Side-chain changes in a nanobody against a Neisseriaceae ASCH domain

The surface covered by this nanobody was an exposed loop and its neighbouring strands on an ASCH domain from Neisseriaceae. The effects described here come from calculations on modelled interfaces, and neither structures nor outcomes were measured in the lab.

Target sequence: MKLRPILFSTPMVQAILRGQKTQTRRIVKPQPTGGLRTSPFTQTGYEDKHGYPLKPCPYGYEGDQLWVRETYTKTENGILYKADNPRIEGIKWKSPIFMPRQYSRIILNIKEIRVQRLEQISRDDAHDEGFNCRADFFALFHKLNPDAPENPFVWVIHFN

Starting nanobody: QVQLVESGGGLVQPGGSLRLSCAASRSISGKYIVGWYRQAPGKERESVASHGSDGTTKYADSVKGRFTISRDNAKNTVYLQMNSLKPEDTAVYYCTTLYESEFRISWGQGTQVTVSS

Predicted structure:
Amino acid sequence: MKLRPILFSTPMVQAILRGQKTQTRRIVKPQPTGGLRTSPFTQTGYEDKHGYPLKPCPYGYEGDQLWVRETYTKTENGILYKADNPRIEGIKWKSPIFMPRQYSRIILNIKEIRVQRLEQISRDDAHDEGFNCRADFFALFHKLNPDAPENPFVWVIHFN
Amino acid sequence: QVQLVESGGGLVQPGGSLRLSCAASRSISGKYIVGWYRQAPGKERESVASHGSDGTTKYADSVKGRFTISRDNAKNTVYLQMNSLKPEDTAVYYCTTLYESEFRISWGQGTQVTVSS
């Protein structure tokens, strides 16, 4: 069992805390060429159509854990999280990238990791991603991954 | 989603044998490839053995002739017979299923095998 960091924006942290968000999709890098097939002697069980193995998911395997990096600030009285305090003004919030492990309060347990095409996301999956609809999910995904193909392969990480 | 539970791991002396079992939560007959992976401390997870839906078996070179994978579709169970165990076989062993027509792998929770004097 290994513990790895994962970054979430404030709205996604809020979705996790209210119990809505139980999935996250992260682009496969590098993208497989020509599609995917099963390959039981690669580390991941997959290879592209040219025989190049798919690299392991950077977030680990089923049974591993994730510690969440979220927008925060340190005060003399402790740590404030933007997810709990979205309306407080006059605070200089720090990026999730800079959060050290000791300030993280959310541990996620990986229940399943699979690979799918981005467009295979269902309406229910989009809800479990923390969105109201598939269109809102696609808009944010492509904003965060501007160089990605239109319908890339993604790691689908299920957590609780 | 297939849930998998491994059992049969433990501590064994070099040259000894263990039989690992993996119970599946649903039928593994048909188009499932079943297999065993292992992960030693500080190392990457590696494939050990696979059993295709057509009955074809494959093994990592490091275990050929010593390990045998089998399945009992009526019991939804996968086995790994491990003979002539070596200290290098010490690892957590994971059962897997792979549905041939989908990009979906299921993993068990793992069972520890320790080969030590």
């Amino acid at each position: 069992m290994k513990l790895r960091p994962i970054l979430f924006s404030t709205p996604m942290v809020q979705a996790i805390l209210r119990g809505q968000k139980t999935q996250t999709r992260r682009i496969v890098k590098p993208q497989p060429t020509g599609g995917l097939r099963t390959s039981p002697f690669t580390q991941t069980g997959y290879e592209d159509k040219h025989g190049y193995p798919l690299k392991p998911c950077p977030y680990g395997y089923e049974g591993d854990q994730l510690w969440v990096r979220e927008t925060y600030t340190k005060t003399e009285n402790g740590i404030l999280y933007k997810a709990d305090n979205p309306r407080i003004e006059g605070i200089k919030w720090k990026s999730p990238i800079f959060m050290p492990r000791q300030y993280s309060r959310i541990i996620l347990n990986i229940k399943e990791i699979r690979v799918q095409r981005l467009e295979q996301i269902s309406r229910d999956d989009a809800h479990d991603e923390g969105f109201n609809c598939r269109a809102d999910f696609f808009a944010l995904f492509h904003k965060l991954n501007p160089d990605a193909p239109e319908n890339p392969f993604v790691w689908v990480i299920h957590f609780n | 989603q297939v849930q998998l539970v491994e059992s049969g791991g433990g501590l064994v002396q070099p040259g000894g044998s263990l039989r690992l079992s993996c119970a599946a939560s649903r039928s593994i007959s048909g188009k499932y490839i079943v297999g065993w992976y292992r992960q030693a401390p500080g190392k990457e997870r590696e494939s050990v053995a696979s059993h295709g839906s057509d009955g074809t078996t494959k093994y990592a070179d490091s275990v050929k002739g010593r390990f045998t994978i089998s399945r009992d579709n009526a019991k939804n169970t996968v086995y790994l017979q491990m003979n002539s165990l070596k200290p290098e076989d010490t690892a957590v062993y994971y059962c897997t299923t792979l549905y041939e027509s989908e990009f979906r792998i299921s993993w068990g929770q793992g069972t520890q095998v320790t080969v030590s004097s």

Numbering is sequential along each chain, with no antibody scheme applied. The nanobody's framework and CDR2 met the target loop around Pro40, Phe41 and Gln43, the framework also reached target Tyr61 and Glu62, and CDR3 lay against target Leu36, Thr38 and Tyr46. Each step changed one nanobody residue in the incumbent, the best design up to that point.

The first step was Arg104→Tyr in CDR3. The arginine's backbone hydrogen-bonded to target Tyr46, and its charge sat near the like charge of target Arg114. Predicted affinity decreased, and the variant could not be placed reliably on the target. Removing a possible repulsion apparently did not make up for losing a long, flexible, charged side chain.

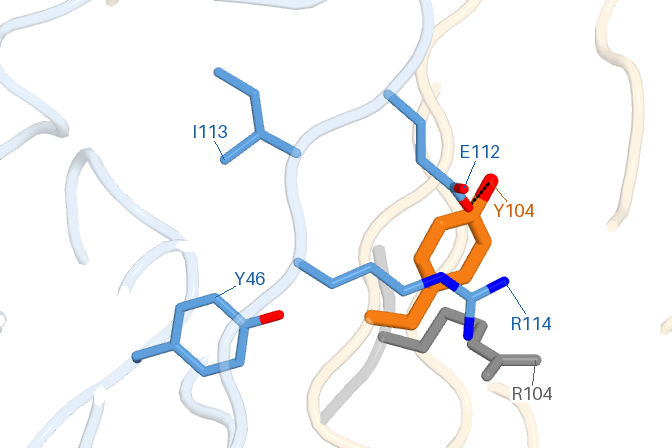
Arg104→Tyr, with the old side chain in gray, the new one in orange, and target Tyr46, Glu112, Ile113 and Arg114 in blue. Here and below, any dashes link polar atoms that lie close in one sampled model; some don't hold up in repeat predictions, and the text doesn't count them.

Next came Ser50→Asp in CDR2, where the serine rested against target Pro40. This design ranked lower and had no dependable binding mode. A carboxylate is costly to strip of water, and a proline ring probably offered nothing in return.

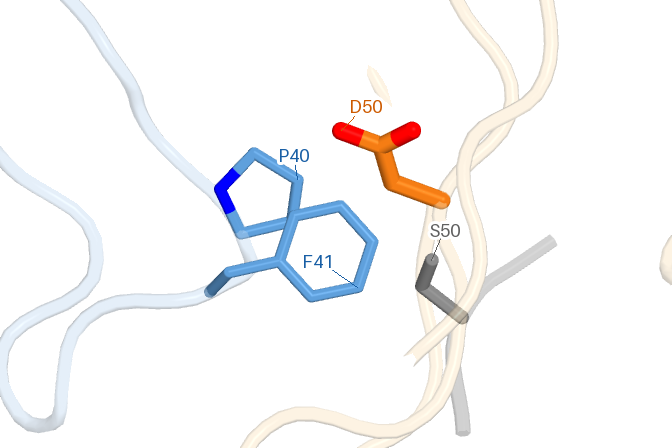
Ser50→Asp beside target Pro40 and Phe41.

Ile105→Gly removed a CDR3 side chain that only grazed target Thr44, Tyr46, Glu62 and Ile113. The change was expected to reduce affinity, and the modelled complex became uncertain. Even a loosely fitted hydrophobic group may have filled useful space, and glycine also makes a loop floppier.

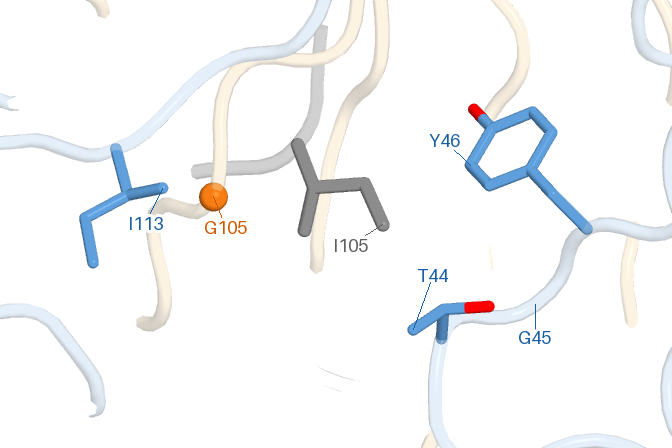
Ile105→Gly with target Thr44, Gly45, Tyr46 and Ile113.

Phe103→Ser replaced a CDR3 ring that lay against target Leu36 and Tyr46. Predicted affinity fell, with no trustworthy placement. A small polar serine presumably could not cover that nonpolar patch.

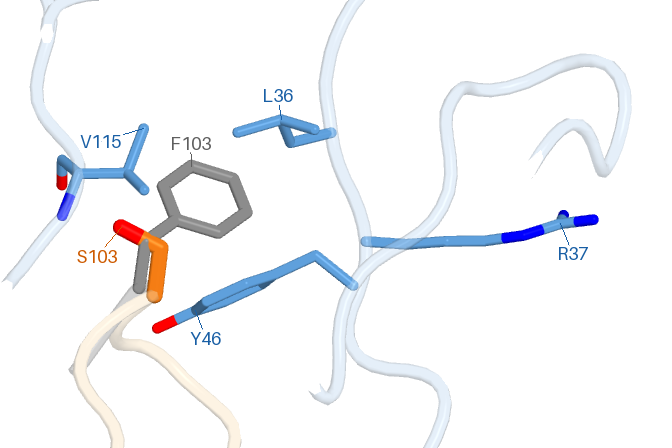
Phe103→Ser, overlaid on the earlier design's pose, with target Leu36, Arg37, Tyr46 and Val115.

Ser106→Gly altered a CDR3 residue in marginal contact with target Glu62. The variant ranked lower, and its orientation was unresolved. So light a contact hardly explains that, though added backbone freedom might.

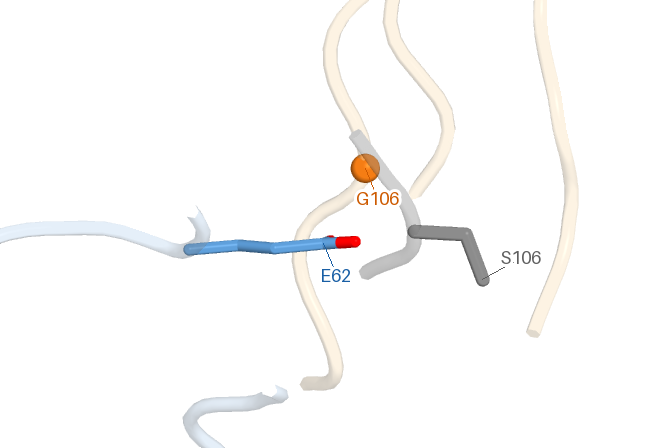
Ser106→Gly near target Glu62.

Tyr59→Asn, in CDR2, replaced a ring that just brushed target Phe41. Predicted affinity increased, and this became the incumbent. Asn59 made no lasting contact with the target. Elsewhere, nanobody Ile33 settled against target Pro40 and nanobody Leu98 against target Ser39, while the nanobody's Phe103 side chain and Arg104 backbone lost their contacts with target Tyr46. The benefit seemed indirect, perhaps a small shift in how the nanobody sat.

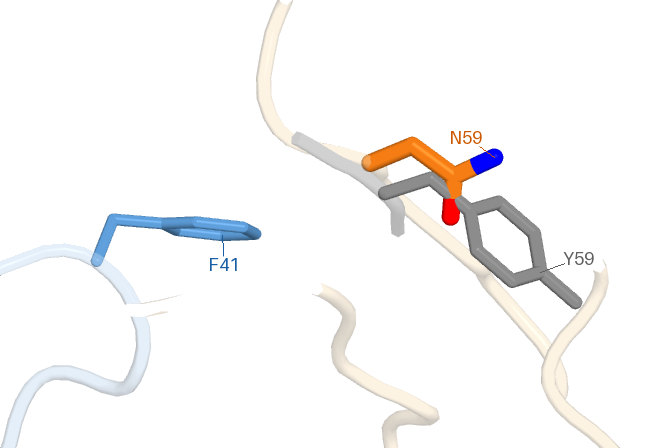
Tyr59→Asn near target Phe41.

With Asn59 in place, Leu98→Val shortened a CDR3 side chain lying across target Thr38, Ser39 and Pro40. The design ranked far lower and lacked a credible docked structure. Valine is still hydrophobic, but it branches closer to the backbone and likely lacked the reach to span these residues.

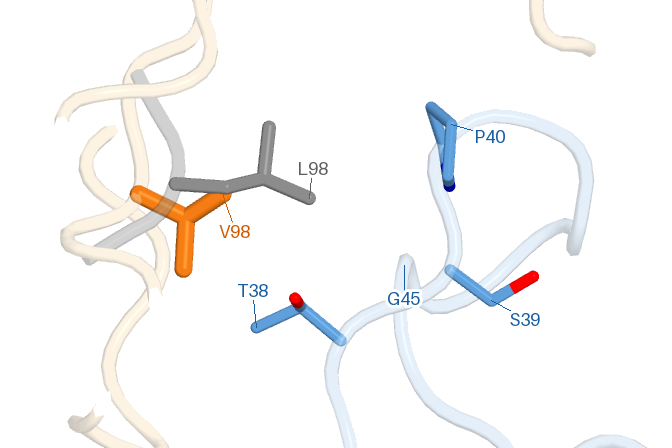
Leu98→Val with target Thr38, Ser39, Pro40 and Gly45.

Ile105→Val trimmed one carbon from a side chain that now sat against target Gly45 and Tyr46. This was expected to enhance affinity and was carried forward. Val105 kept both contacts and added a backbone hydrogen bond to target Tyr46, although nanobody Ser47 lost touch with target Phe41. The smaller group may have let the backbones approach while still filling space that glycine had left empty.

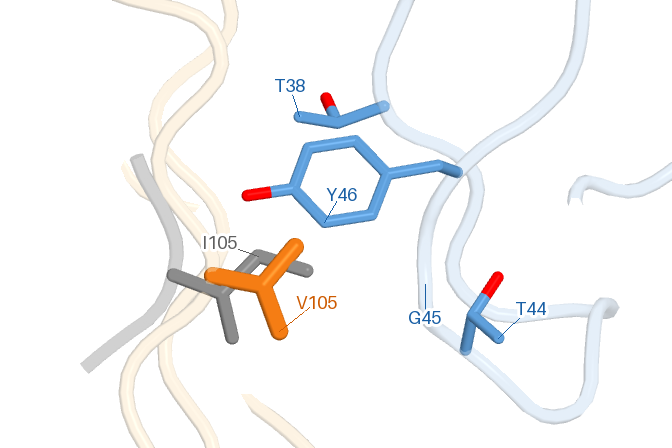
Ile105→Val with target Thr38, Thr44, Gly45 and Tyr46.

Glu100→Gln neutralized a CDR3 residue that leaned on target Arg37 and hydrogen-bonded to target Thr38, including its backbone. The variant ranked higher and took over as incumbent. Gln100 made the same contacts, so they do not explain the gain. Glutamate had formed no salt bridge with Arg37, and an amide may have supplied the hydrogen bonds at a lower desolvation cost.

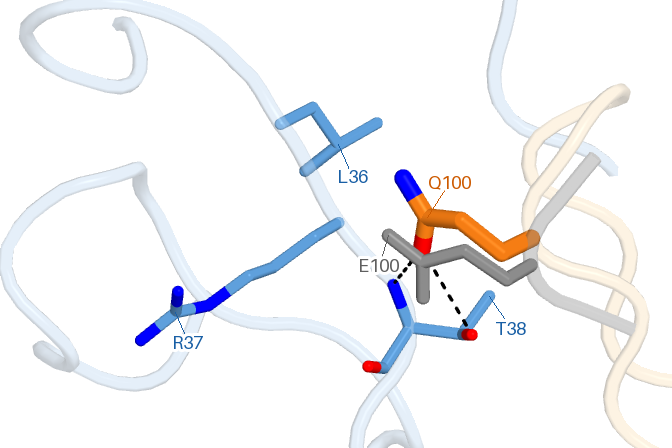
Glu100→Gln with target Leu36, Arg37 and Thr38.

The incumbent now carried Tyr59→Asn/Ile105→Val/Glu100→Gln. In it, Leu98→His put an imidazole where leucine covered target Thr38, Ser39 and Pro40. Predicted affinity dropped sharply, and no convincing complex emerged. A flat, polar ring was probably a poor match for leucine's space.

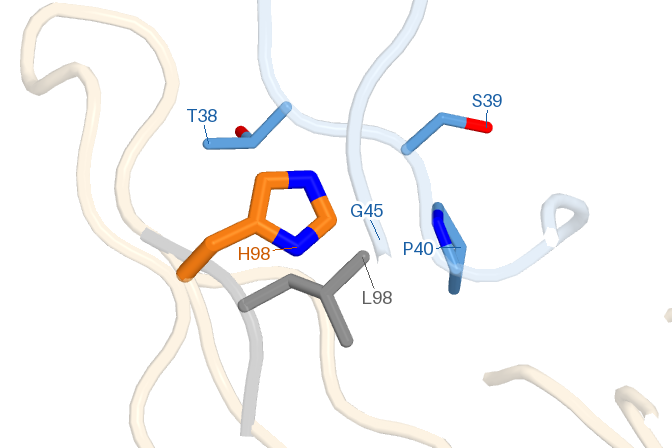
Leu98→His with target Thr38, Ser39, Pro40 and Gly45.

Leu98→Gly took away the side chain covering those same target residues. It ranked much lower, again without a settled position. Taken with valine and histidine, this suggested that the site depended on leucine's length and nonpolar shape together.

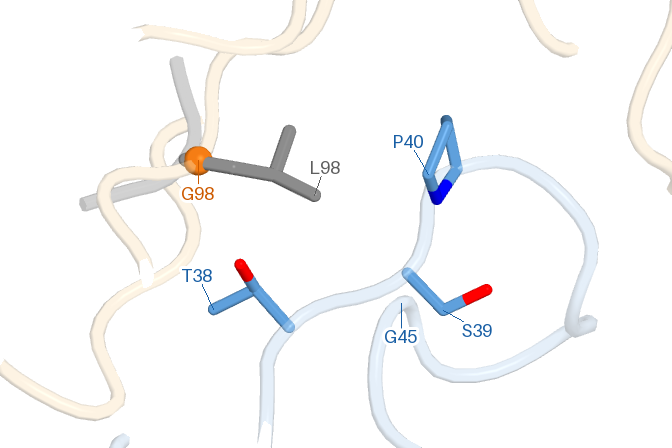
Leu98→Gly with target Thr38, Ser39, Pro40 and Gly45.

Val105→Lys introduced a long, charged side chain where valine touched target Gly45 and Tyr46 and made a backbone hydrogen bond to the latter. A large reduction in affinity was expected, and the docking was unreliable. A spot that suited a compact hydrophobic group probably had neither room nor a partner for lysine.

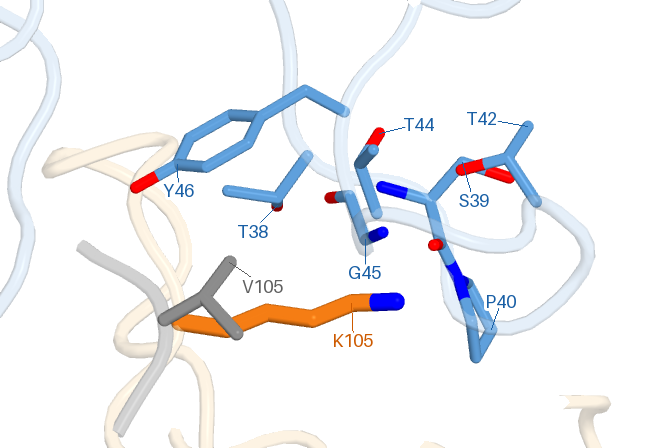
Val105→Lys, overlaid on the earlier design's pose, with target Thr38, Thr44, Gly45 and Tyr46.

The following step was Arg104→Trp. By then the arginine formed a salt bridge with target Glu112 and lay against target Arg114, despite their like charges. The design ranked far lower, with no well-defined complex. Tryptophan cannot make that salt bridge, and its bulk may have fitted badly among charged neighbours.

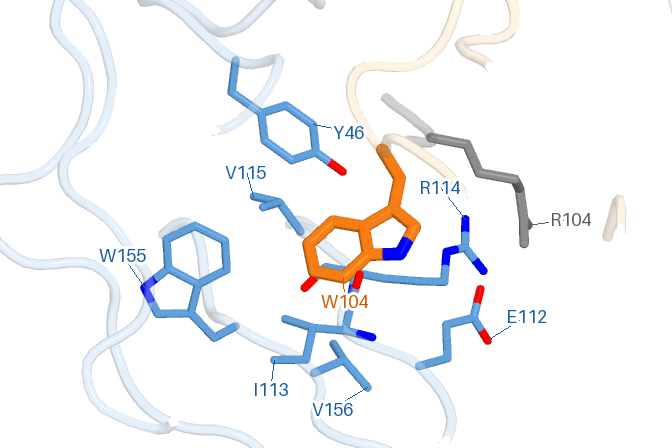
Arg104→Trp, overlaid on the earlier design's pose, with target Tyr46, Glu112, Ile113 and Arg114.

Arg104→Tyr was then retried on this incumbent, replacing the same contacts with target Glu112 and Arg114. Predicted affinity decreased steeply, and the placement was doubtful. The lost salt bridge likely contributed, but tyrosine had also ranked lower before that bridge appeared, so arginine's flexibility or general charge may have mattered too.

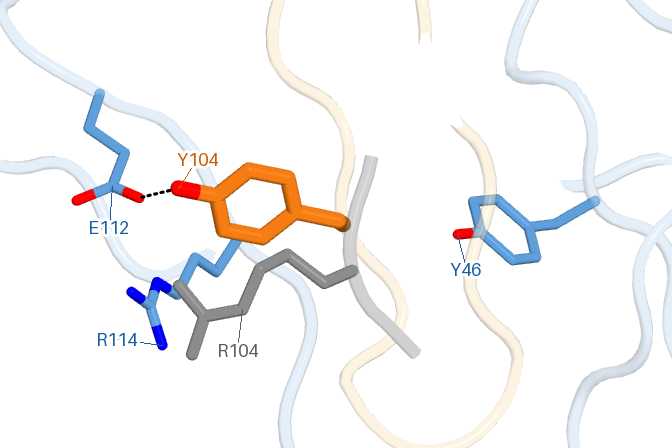
Arg104→Tyr with target Tyr46, Glu112 and Arg114.

Tyr99→Pro changed a CDR3 residue that only skimmed target Thr38. The variant ranked much lower. Pro99 kept that faint contact, but neighbouring Gln100 lost its packing against target Arg37 and one hydrogen bond to Thr38. Proline's constrained backbone plausibly pulled Gln100 out of position.

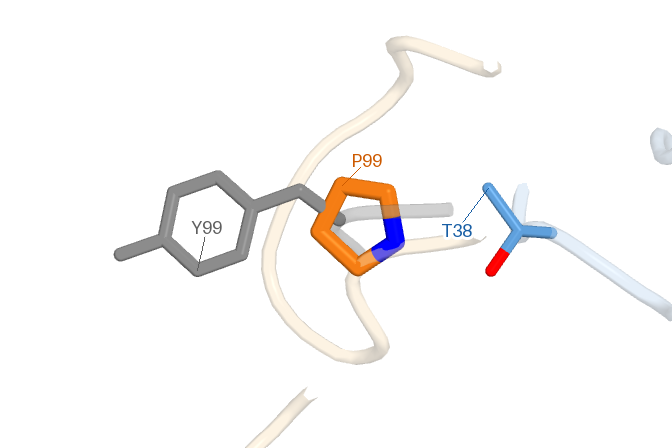
Tyr99→Pro beside target Thr38.

Phe103→Leu came at a position whose ring now touched target Leu36 and whose backbone hydrogen-bonded to target Tyr46. Predicted affinity increased greatly, making this the incumbent. Leu103 kept the hydrogen bond and nestled against target Leu36, Arg37 and Tyr46, while nanobody Glu102 gained a backbone hydrogen bond to target Arg114. Leucine seemed to retain the nonpolar bulk that serine lacked while fitting more closely than a rigid ring.

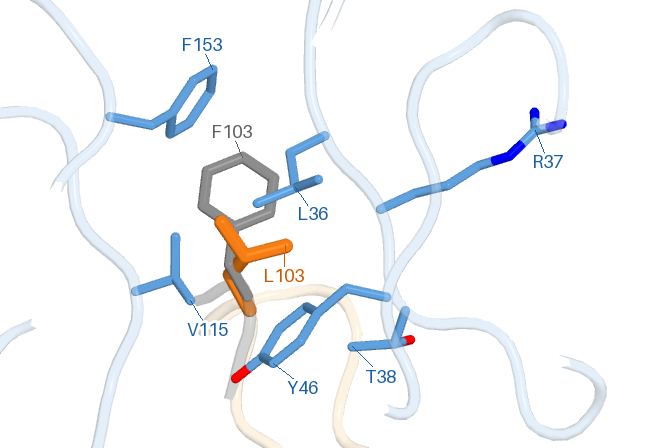
Phe103→Leu with target Leu36, Arg37, Thr38, Tyr46, Val115 and Phe153.

Leu103→Ile swapped in an isomer at the site contacting target Leu36, Arg37 and Tyr46. This was expected to reduce affinity greatly, and no reliable arrangement was found. Size and hydrophobicity were essentially unchanged, so branching next to the backbone was the likely problem.

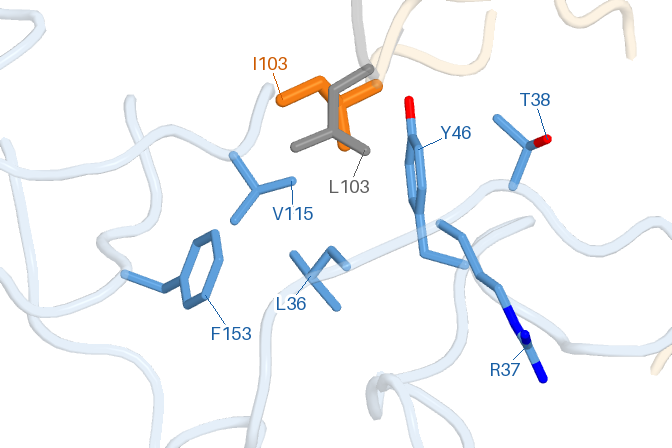
Leu103→Ile with target Leu36, Arg37, Thr38, Tyr46, Val115 and Phe153.

Ile33→Asp, in CDR1, placed a charge where isoleucine rested on target Pro40. The variant ranked about level, and the incumbent stayed. Asp33 hardly reached Pro40. Nanobody Ser47 regained contact with target Phe41 and nanobody Leu98 picked up target Gly45, while nanobody Leu103 lost its packing against target Tyr46. These shifts may have cancelled out.

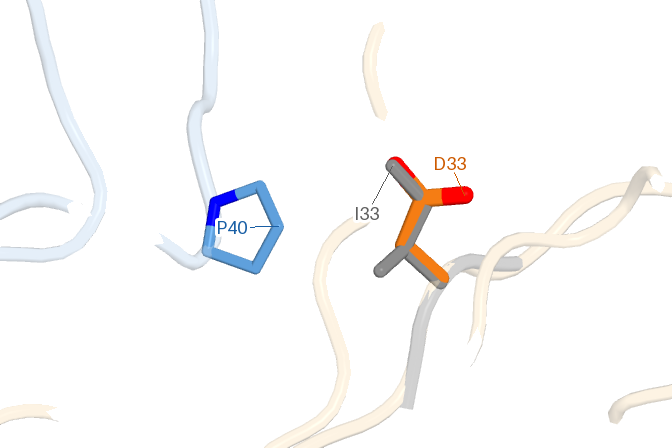
Ile33→Asp beside target Pro40.

The best design overall carried Tyr59→Asn/Glu100→Gln/Phe103→Leu/Ile105→Val. It ranked far higher than the starting nanobody, and its interface was predicted with confidence.

Final nanobody: QVQLVESGGGLVQPGGSLRLSCAASRSISGKYIVGWYRQAPGKERESVASHGSDGTTKNADSVKGRFTISRDNAKNTVYLQMNSLKPEDTAVYYCTTLYQSELRVSWGQGTQVTVSS

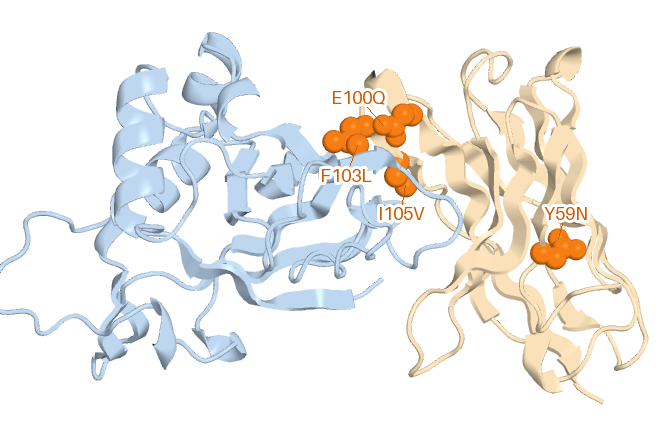
The final complex, with the target in pale blue, the nanobody in pale orange, and side chains that differ from the start as orange spheres.

For this target, the predictions favored a CDR3 closely fitted to the stretch from Leu36 to Tyr46. That meant leucine at nanobody position 98 across target Thr38 to Pro40, leucine at 103 against target Leu36, Arg37 and Tyr46, and a compact valine at 105 over target Gly45, with the backbones of 103 and 105 hydrogen-bonding to Tyr46. They also favored neutral glutamine at 100 for hydrogen bonds to target Thr38, arginine at 104 facing target Glu112, and asparagine over tyrosine at 59, away from direct contact. Nanobody Tyr37, Glu44 and Ser47 hydrogen-bonded to the target loop, and nanobody Arg45 and Trp107 met target Tyr61, though none of these was varied.

On the nanobody, the predictions disfavored glycine at 98, 105 or 106, proline at 99, aromatic rings at 104, aspartate at 50, lysine at 105, histidine at 98 and serine at 103, whereas position 33 tolerated a charge. Even valine at 98 or isoleucine at 103 brought a large predicted loss, so at those positions the shape of the side chain appeared to matter as much as its hydrophobicity.